The target is an addiction module toxin of the RelE/StbE family, from Alphaproteobacteria.

Target sequence: MRLRYTRPAMIDLENVADYIGARSPQGARRVMQRIKTLIEQLQDQPSAGARTQDPPIRRLIALPYPYLIFYEITEAEIVIHAVRHGSRDPAAMPGQT

Starting nanobody (VHH), numbered sequentially along the chain: EVQLVESGGGVVQPGRSLRLSCAASGFSIELSNMHWVRQAPGKGLEWIGNIGIFGVLEYNPSLKSLVTISRDDSTNTLYLQMNSLRAEDTAIYYCARRRQSDPSGGYWGKGTLVTVSS

The two are predicted to dock like this:
């Protein structure tokens, strides 16, 4: 399946990279690489993320990091809608961060 | 200090290809949203495209078939490959670092001149 990022998702990714990078450039690289790897794995395993309250939105946790990836499966695409820190949705994280 | 230095411009014959480089320092292009923009003589700025986080590409639809943006994270260098050049591609080519959340325009290089002349 094809992979597409919405503009809000790209803004979220920039903000995550900037936030972590201000404190630890190596940390930013590691977190962002983990998020990238998980998103790319959705192309082979689209249903890996948990269903949310209403379709079509699914949620994937970027363990061991406290970031949530919100996405949608369409007929042709996996659409990345948002990347958020888990502290804004602690019920979504195994062991609250 | 953030610096962007474009290179690879010069005089080139129509129909040929050219690759421009943009050497970045003071930040990581891997985690940045990087753009190519050009300005033809007597014309306004024309956005060519960008490469963002995770290598996500976006192109000006009118130029998409003629250009390819890439980067080399190990050398912190942005590239613009241009094919089938024509006289209308004569311009100063700039690389720029822009944040999508920053409306102020970001940081720009000094540009490199490409002249397509038969």
């Amino acid at each position: 399946m094809r992979l597409r990022y919405t503009r809000p998702a790209m803004i979220d990714l920039e903000n995550v990279a900037d936030y972590i990078g201000a404190r630890s450039p190596q940390g930013a690289r590691r977190v962002m690489q983990r998020i990238k790897t998980l998103i790319e794995q959705l192309q082979d395993q689209p249903s890996a993320g948990a269903r949310t309250q209403d379709p079509p939105i699914r949620r994937l946790i970027a363990l061991p990091y406290p970031y949530l990836i919100f996405y949608e499966i369409t007929e042709a695409e996996i659409v990345i809608h948002a990347v958020r820190h888990g502290s804004r949705d602690p019920a979504a994280m195994p062991g609250q961060t | 200090e953030v610096q962007l230095v474009e290179s690879g411009g010069g005089v080139v014959q129509p129909g040929r290809s050219l690759r421009l480089s943009c050497a970045a320092s003071g930040f990581s292009i891997e985690l940045s949203n990087m753009h190519w923009v050009r300005q033809a003589p007597g014309k306004g700025l024309e956005w060519i495209g960008n490469i963002g986080i995770f290598g996500v590409l976006e192109y000006n639809p009118s130029l998409k078939s003629l250009v390819t943006i890439s980067r080399d994270d190990s050398t912190n260098t942005l590239y613009l490959q241009m094919n089938s050049l024509r006289a209308e591609d004569t311009a100063i080519y700039y690389c720029a670092r822009r944040r999508q959340s920053d409306p102020s325009g970001g940081y720009w290089g000094k540009g490199t001149l490409v002249t397509v002349s038969s």

All structures and outcomes described here are computed predictions, unverified by measurement.

## Variant 1: p.Val56Trp

The edit p.Val56Trp puts a bulky aromatic ring into the binder's CDR2, where valine rests against target Tyr5 and Met10. Against the target, this variant is predicted to perform worse than the starting design, which remains the current lead.

Trp56 still touches Met10 but loses Tyr5. The compact valine probably fits against both residues in a way the large, rigid indole cannot.

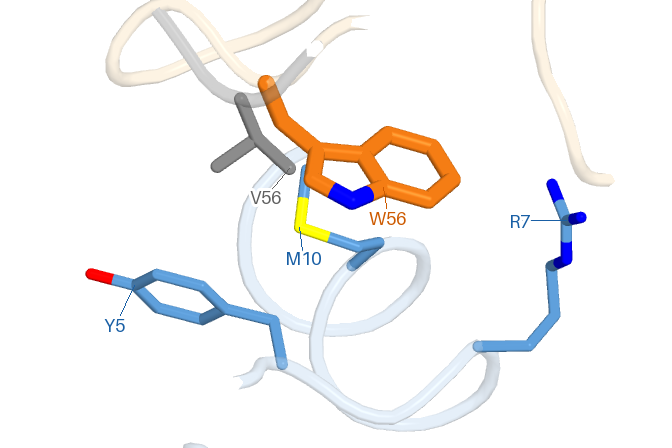
Close-up of p.Val56Trp, with the old side chain in gray, the new one in orange, and target Tyr5, Arg7 and Met10 in blue. Throughout, dashed lines are the polar contacts of just the one model drawn; only those that persist from model to model count as bonds in the text.

## Variant 2: p.Gln100Leu

In CDR3, p.Gln100Leu replaces a glutamine that lies against target Glu14 and makes a backbone hydrogen bond to it. When binding is modelled, the variant binds more strongly than the current lead, and the edit is carried forward.

Leu100 keeps the backbone bond and adds contact with target Met10. Binder Arg99 also settles against Glu14, and binder Ser101 gains a backbone hydrogen bond to it. Leucine likely suits the nonpolar methionine better than a polar amide does.

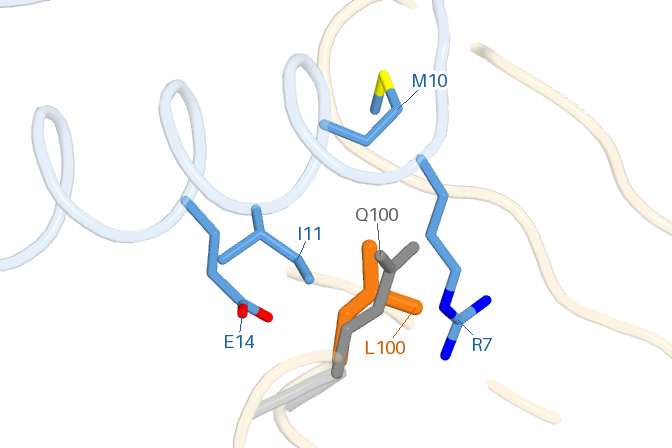
The p.Gln100Leu site with target Arg7, Met10, Ile11 and Glu14.

## Variant 3: p.Arg99Lys

The edit p.Arg99Lys exchanges one positive CDR3 residue for another. The arginine leans on target Glu14, forms salt bridges with Glu14 and Asp18, and hydrogen-bonds to Asn15. Relative to the current lead, the edit gives a binder predicted to be about equivalent, and it is not kept.

Lys99 still touches Glu14 and pairs with Asp18, but loses the other polar links. Elsewhere, binder Glu30 gains a salt bridge with target Arg29, and binder Leu100 gains contact and a backbone hydrogen bond with target Arg7. These gains may offset the losses.

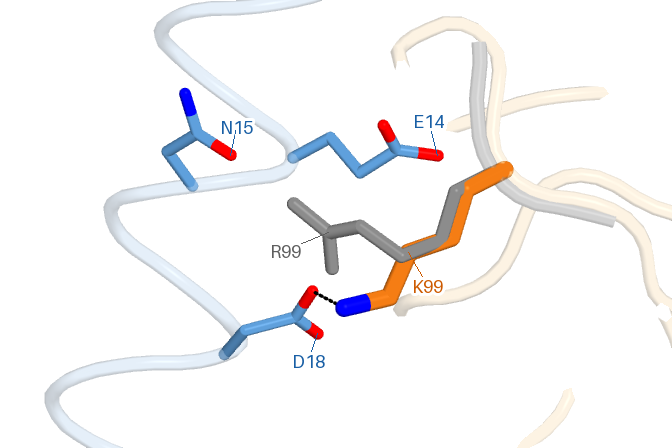
The p.Arg99Lys site with target Glu14, Asn15 and Asp18.

## Variant 4: p.Ile53Arg

In CDR2, p.Ile53Arg replaces an isoleucine nestled against target Leu13, Glu14 and Met32. Once the edit is introduced, the nanobody is predicted to become a far weaker binder, so Ile53 stays.

The variant cannot be placed reliably on the target, leaving its contacts unknown. Although Glu14 offers an opposite charge, Leu13 and Met32 are nonpolar, and forcing a long, charged side chain against them is probably costly.

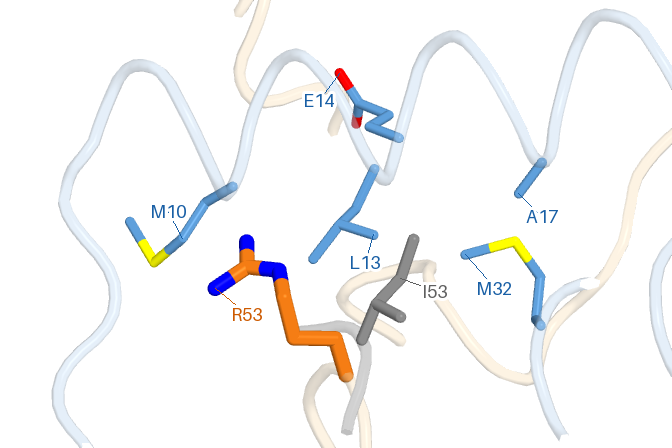
The p.Ile53Arg site with target Met10, Leu13, Glu14, Ala17 and Met32.

## Variant 5: p.Gly52Met

The edit p.Gly52Met adds a side chain at a CDR2 position where glycine only grazes target Met10. Against the target, this variant is expected to perform better than the current lead, and it takes over that role.

Met52 makes full contact with Met10, and binder Leu100 now also rests against target Glu14. The long, flexible methionine plausibly fills space that glycine leaves empty, burying more nonpolar surface.

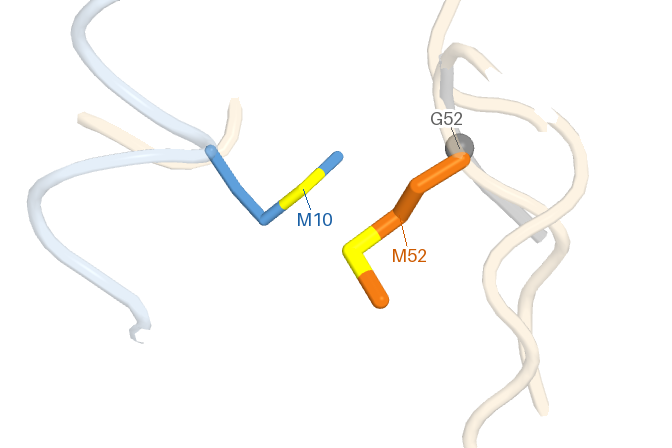
The p.Gly52Met site beside target Met10.

## Variant 6: p.Arg99Lys with Met52

Here p.Arg99Lys is made in a binder that carries Met52. Arg99 still touches target Glu14, pairs with Glu14 and Asp18, and hydrogen-bonds to Asn15. In the model, the variant binds about as strongly as the current lead, which is unchanged.

Lysine again retains only the Glu14 contact and the Asp18 salt bridge, while binder Ser101 gains a hydrogen bond to Glu14. Arginine's extra polar links seem to bring little net benefit, perhaps because they replace similar bonds to water.

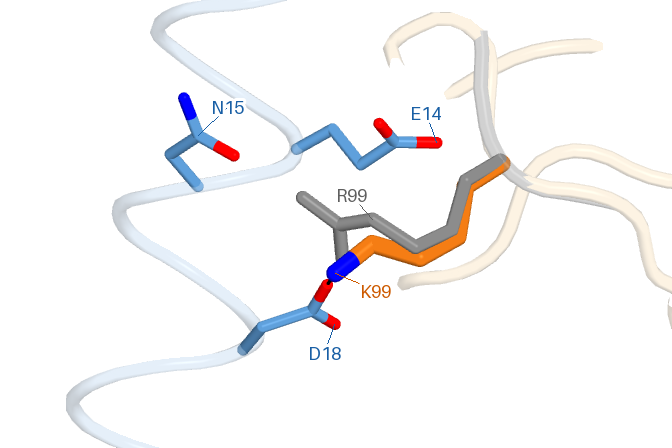
Close-up of p.Arg99Lys near target Glu14, Asn15 and Asp18.

## Variant 7: p.Leu100Lys

The edit p.Leu100Lys introduces a charge where leucine contacts target Met10, Ile11 and Glu14 and makes a backbone hydrogen bond to Glu14. Relative to the current lead, it makes the nanobody a much poorer binder in the prediction, and it is dropped.

Lys100 finds no lasting contact with the target. Binder Arg99 also loses its close fit against Glu14 and its hydrogen bond to target Asn15. A charged tip probably sits badly on Met10 and Ile11, unsettling the neighbouring loop.

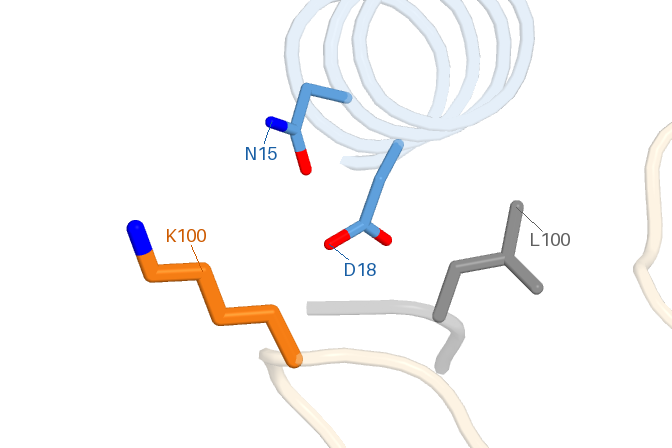
The p.Leu100Lys site, with the old binder laid onto the new pose and target Asn15 and Asp18 drawn.

## Variant 8: p.Arg99Gln

The edit p.Arg99Gln substitutes a neutral amide for the arginine that forms salt bridges with target Glu14 and Asp18 and a hydrogen bond with Asn15. With this edit in place, the nanobody is predicted to become a tighter binder, and the variant is now the current lead.

Gln99 simply rests against Glu14. Binder Arg97 takes up a salt bridge with Asp18, and binder Leu31 gains contact with target Ala17. Removing a charge from the binder's run of Arg97, Arg98 and Arg99 may ease repulsion in the loop, while glutamine remains long enough to cover Glu14.

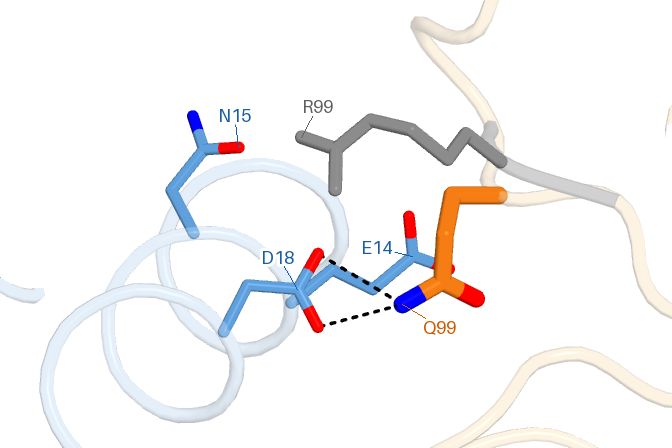
The p.Arg99Gln site with target Glu14, Asn15 and Asp18.

## Variant 9: p.Gln99Thr

With p.Gln99Thr, a shorter, branched residue replaces the glutamine lying against target Glu14. Assessed for binding, the variant is computed to hold the target far less strongly than the current lead, so Gln99 is retained.

Thr99 still touches Glu14, but the salt bridge from binder Arg97 to target Asp18 disappears. That alone may not explain so large a drop. Threonine branches next to the backbone, unlike arginine, lysine or glutamine, and may favor a different loop shape.

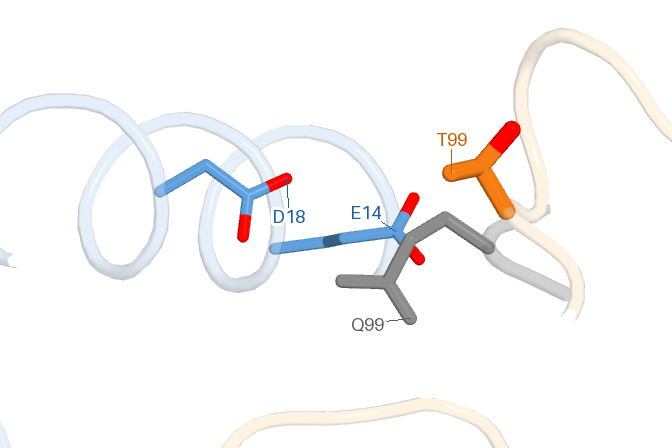
The p.Gln99Thr site with target Glu14 and Asp18.

## Variant 10: p.Leu57Thr

The edit p.Leu57Thr places a smaller, polar residue at a CDR2 position that has no persistent contact with the target. Compared with the current lead, the result is predicted to be a roughly equivalent binder, and Leu57 stays.

Thr57 does not engage the target either, which probably explains why the change matters so little.

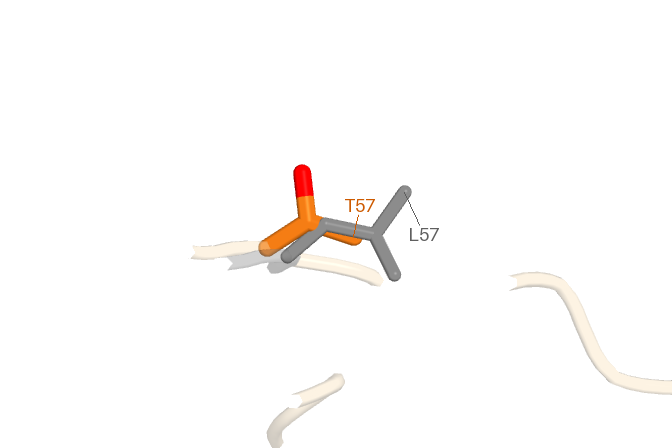
The p.Leu57Thr site, with no target residue close enough to be drawn.

## Variant 11: p.Leu31Asn

In CDR1, p.Leu31Asn replaces a leucine that touches target Ala17, Ala28 and Met32. Once it is introduced, predicted binding is neither clearly tighter nor weaker, and the current lead stands.

Asn31 reaches only Ala17, and binder Arg97 loses its salt bridge with target Asp18. The contacts do not explain why these losses are tolerated, but the result suggests that neither the leucine nor that bridge is essential.

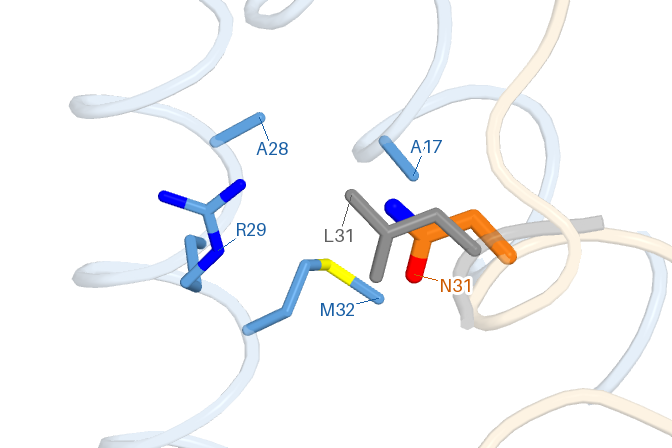
The p.Leu31Asn site with target Ala17, Ala28, Arg29 and Met32.

## Variant 12: p.Phe54Glu

The edit p.Phe54Glu puts an acid in place of the CDR2 ring that sits among target Tyr5, Leu13, Met32, Ile35 and Lys36. Against the target, the variant is predicted to perform far worse than the current lead, and it is discarded.

No dependable bound arrangement emerges. The likely cause is that a largely hydrophobic pocket loses its ring and is offered a charge, a penalty that nearby Lys36 apparently cannot offset.

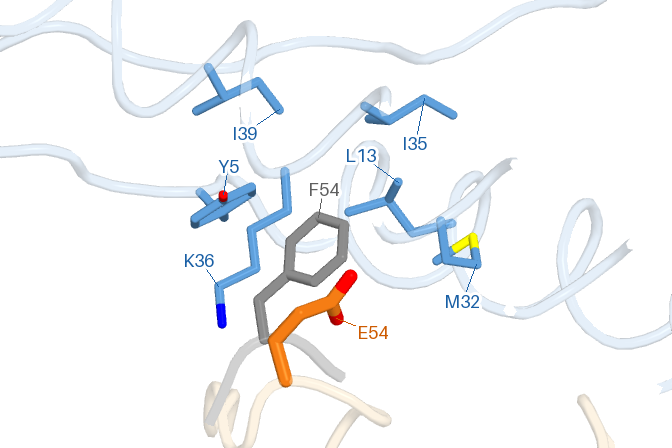
The p.Phe54Glu site with target Tyr5, Leu13, Met32, Ile35, Lys36 and Ile39.

## Variant 13: p.Phe54Tyr

The edit p.Phe54Tyr adds a hydroxyl to the same ring, amid target Tyr5, Leu13, Met32, Ile35 and Lys36. When binding is computed, the variant binds about as strongly as the current lead, which keeps Phe54.

Tyr54 loses Ile35 but holds the other contacts and hydrogen-bonds to the backbone of Met32 and Lys36. Binder Glu58 also gains a salt bridge with target Arg7. The ring seems to be what matters, and the new bonds may only repay the cost of burying the hydroxyl.

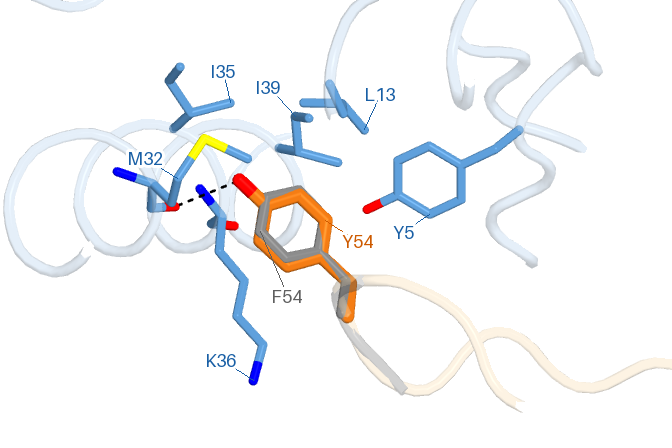
Close-up of p.Phe54Tyr among target Tyr5, Leu13, Met32, Ile35, Lys36 and Ile39.

## Variant 14: p.Met52Val

With p.Met52Val, a short, branched side chain replaces the CDR2 methionine lying against target Met10. Relative to the current lead, the edit is predicted to make a far poorer binder, so Met52 stays.

Val52 hardly reaches Met10. Binder Ile53 also loses target Glu14 and Met32, and binder Leu100 loses target Ile11. Being hydrophobic appears insufficient here: the position probably needs reach, and branching near the backbone may displace neighbouring residues.

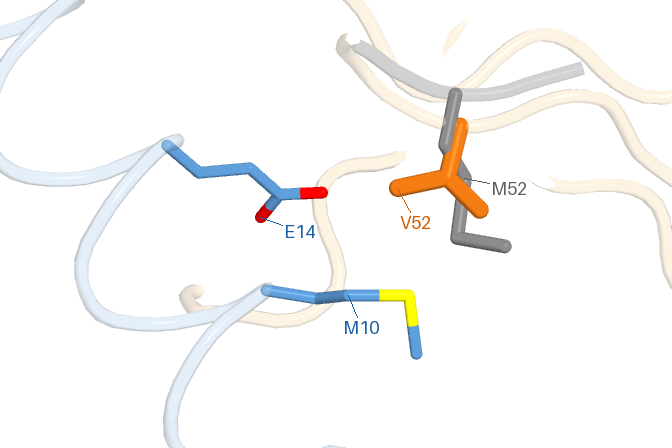
The p.Met52Val site with target Met10 and Glu14.

## Variant 15: p.Leu100Arg

The edit p.Leu100Arg replaces a leucine that now touches target Arg7, Met10, Ile11 and Glu14, with its backbone hydrogen bond to Glu14. Once arginine is introduced, the nanobody is expected to become a weaker binder, and the edit is not kept.

Arg100 retains Ile11, Glu14 and the backbone bond but loses Arg7 and Met10. Binder Ser28 and Ser101 gain hydrogen bonds to target Arg29 and Asp18, respectively, while binder Leu31 and Arg97 lose their links to target Ala17 and Asp18. As with lysine, a charged side chain seems a poor substitute for nonpolar contact with Met10.

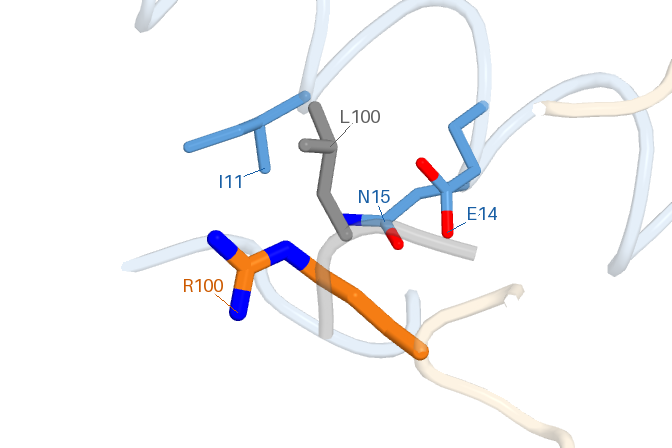
The p.Leu100Arg site, with the old binder laid onto the new pose and target Ile11, Glu14 and Asn15 drawn.

## Variant 16: p.Leu100Ala

The edit p.Leu100Ala trims the side chain spanning target Arg7, Met10, Ile11 and Glu14 to a methyl group. Against the target, the variant's modelled performance is worse than that of the current lead, which keeps Leu100.

Ala100 preserves only the backbone hydrogen bond to Glu14, and binder Leu31 loses target Ala17. Binder Asn33 gains a hydrogen bond to Glu14 and binder Glu58 a salt bridge with Arg7, apparently without making up the loss. Since alanine adds no charge, leucine's nonpolar bulk probably matters in itself.

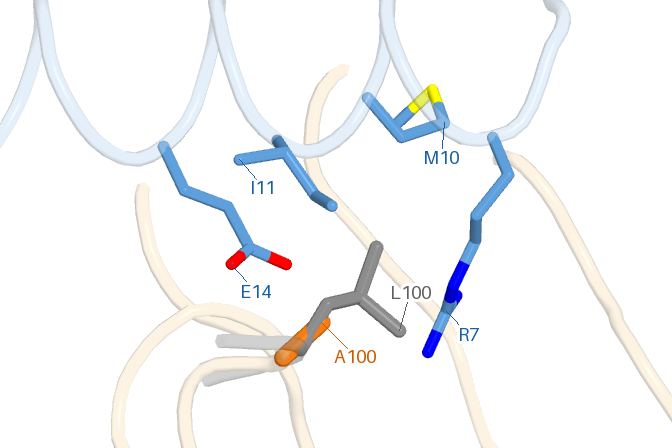
The p.Leu100Ala site with target Arg7, Met10, Ile11 and Glu14.

## Variant 17: p.Arg98Leu

In CDR3, p.Arg98Leu replaces an arginine that makes no sustained contact with the target. In the binding prediction, the variant binds less strongly than the current lead, so Arg98 stays.

Leu98 only brushes target Glu14. Binder Asn33 gains a hydrogen bond to Glu14, and binder Leu31 loses target Ala17. These shifts do not clearly explain the result, though Arg98 may support the loop's shape or attract the acidic target residues from a distance.

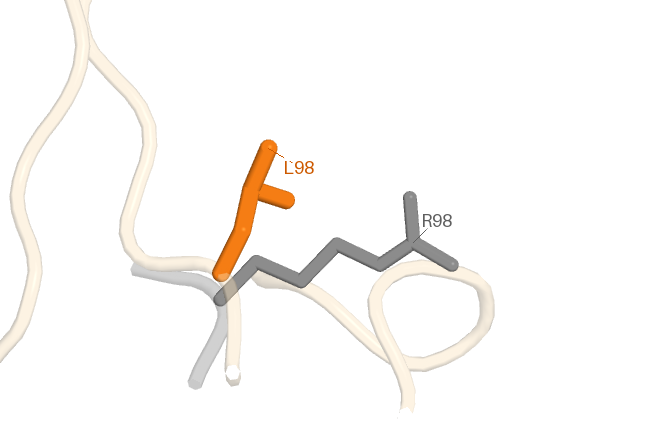
The p.Arg98Leu site, with no target residue near enough to be drawn.

## The final design

The best design overall carries p.Gly52Met, p.Arg99Gln and p.Gln100Leu. It is predicted to bind far better than the starting nanobody, and its interface is modelled with confidence.

Final sequence: EVQLVESGGGVVQPGRSLRLSCAASGFSIELSNMHWVRQAPGKGLEWIGNIMIFGVLEYNPSLKSLVTISRDDSTNTLYLQMNSLRAEDTAIYYCARRQLSDPSGGYWGKGTLVTVSS

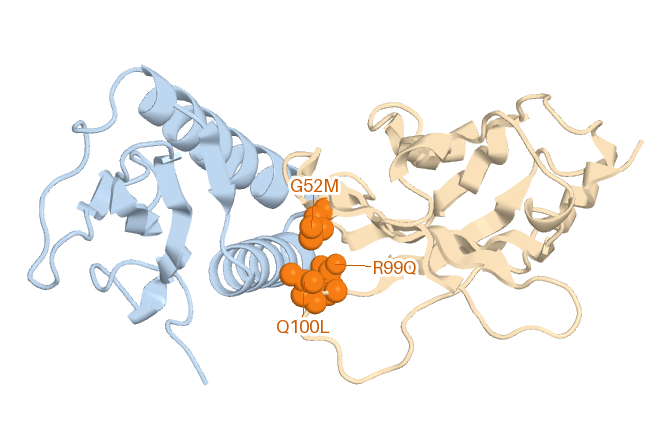
The whole final complex, with the target in pale blue, the binder in pale orange and the side chains that differ from the start as orange spheres.

## What this target wants from a binder

The predictions favor nonpolar side chains that fit the target's mostly helical surface. In the binder's CDR2, that means a long, flexible methionine at 52 against target Met10, isoleucine at 53 against target Leu13 and Met32, and a compact valine at 56 against target Tyr5 and Met10. Position 54 favors an aromatic ring, either phenylalanine or tyrosine, among target Tyr5, Leu13, Met32 and Lys36.

In CDR3, the predictions favor leucine at 100 across target Met10 and Ile11, a neutral, unbranched glutamine at 99 beside target Glu14, and arginine retained at 98. Binder Arg97 pairs with target Asp18, although that bridge appears dispensable, and binder positions 31 and 57 tolerate the polar replacements tried.

The predictions argue against charge at binder positions 53, 54 and 100, even with an opposite charge nearby on the target. They also disfavor short, branched side chains at 52 and 99, a bulky ring at 56, and a residue as small as alanine at 100.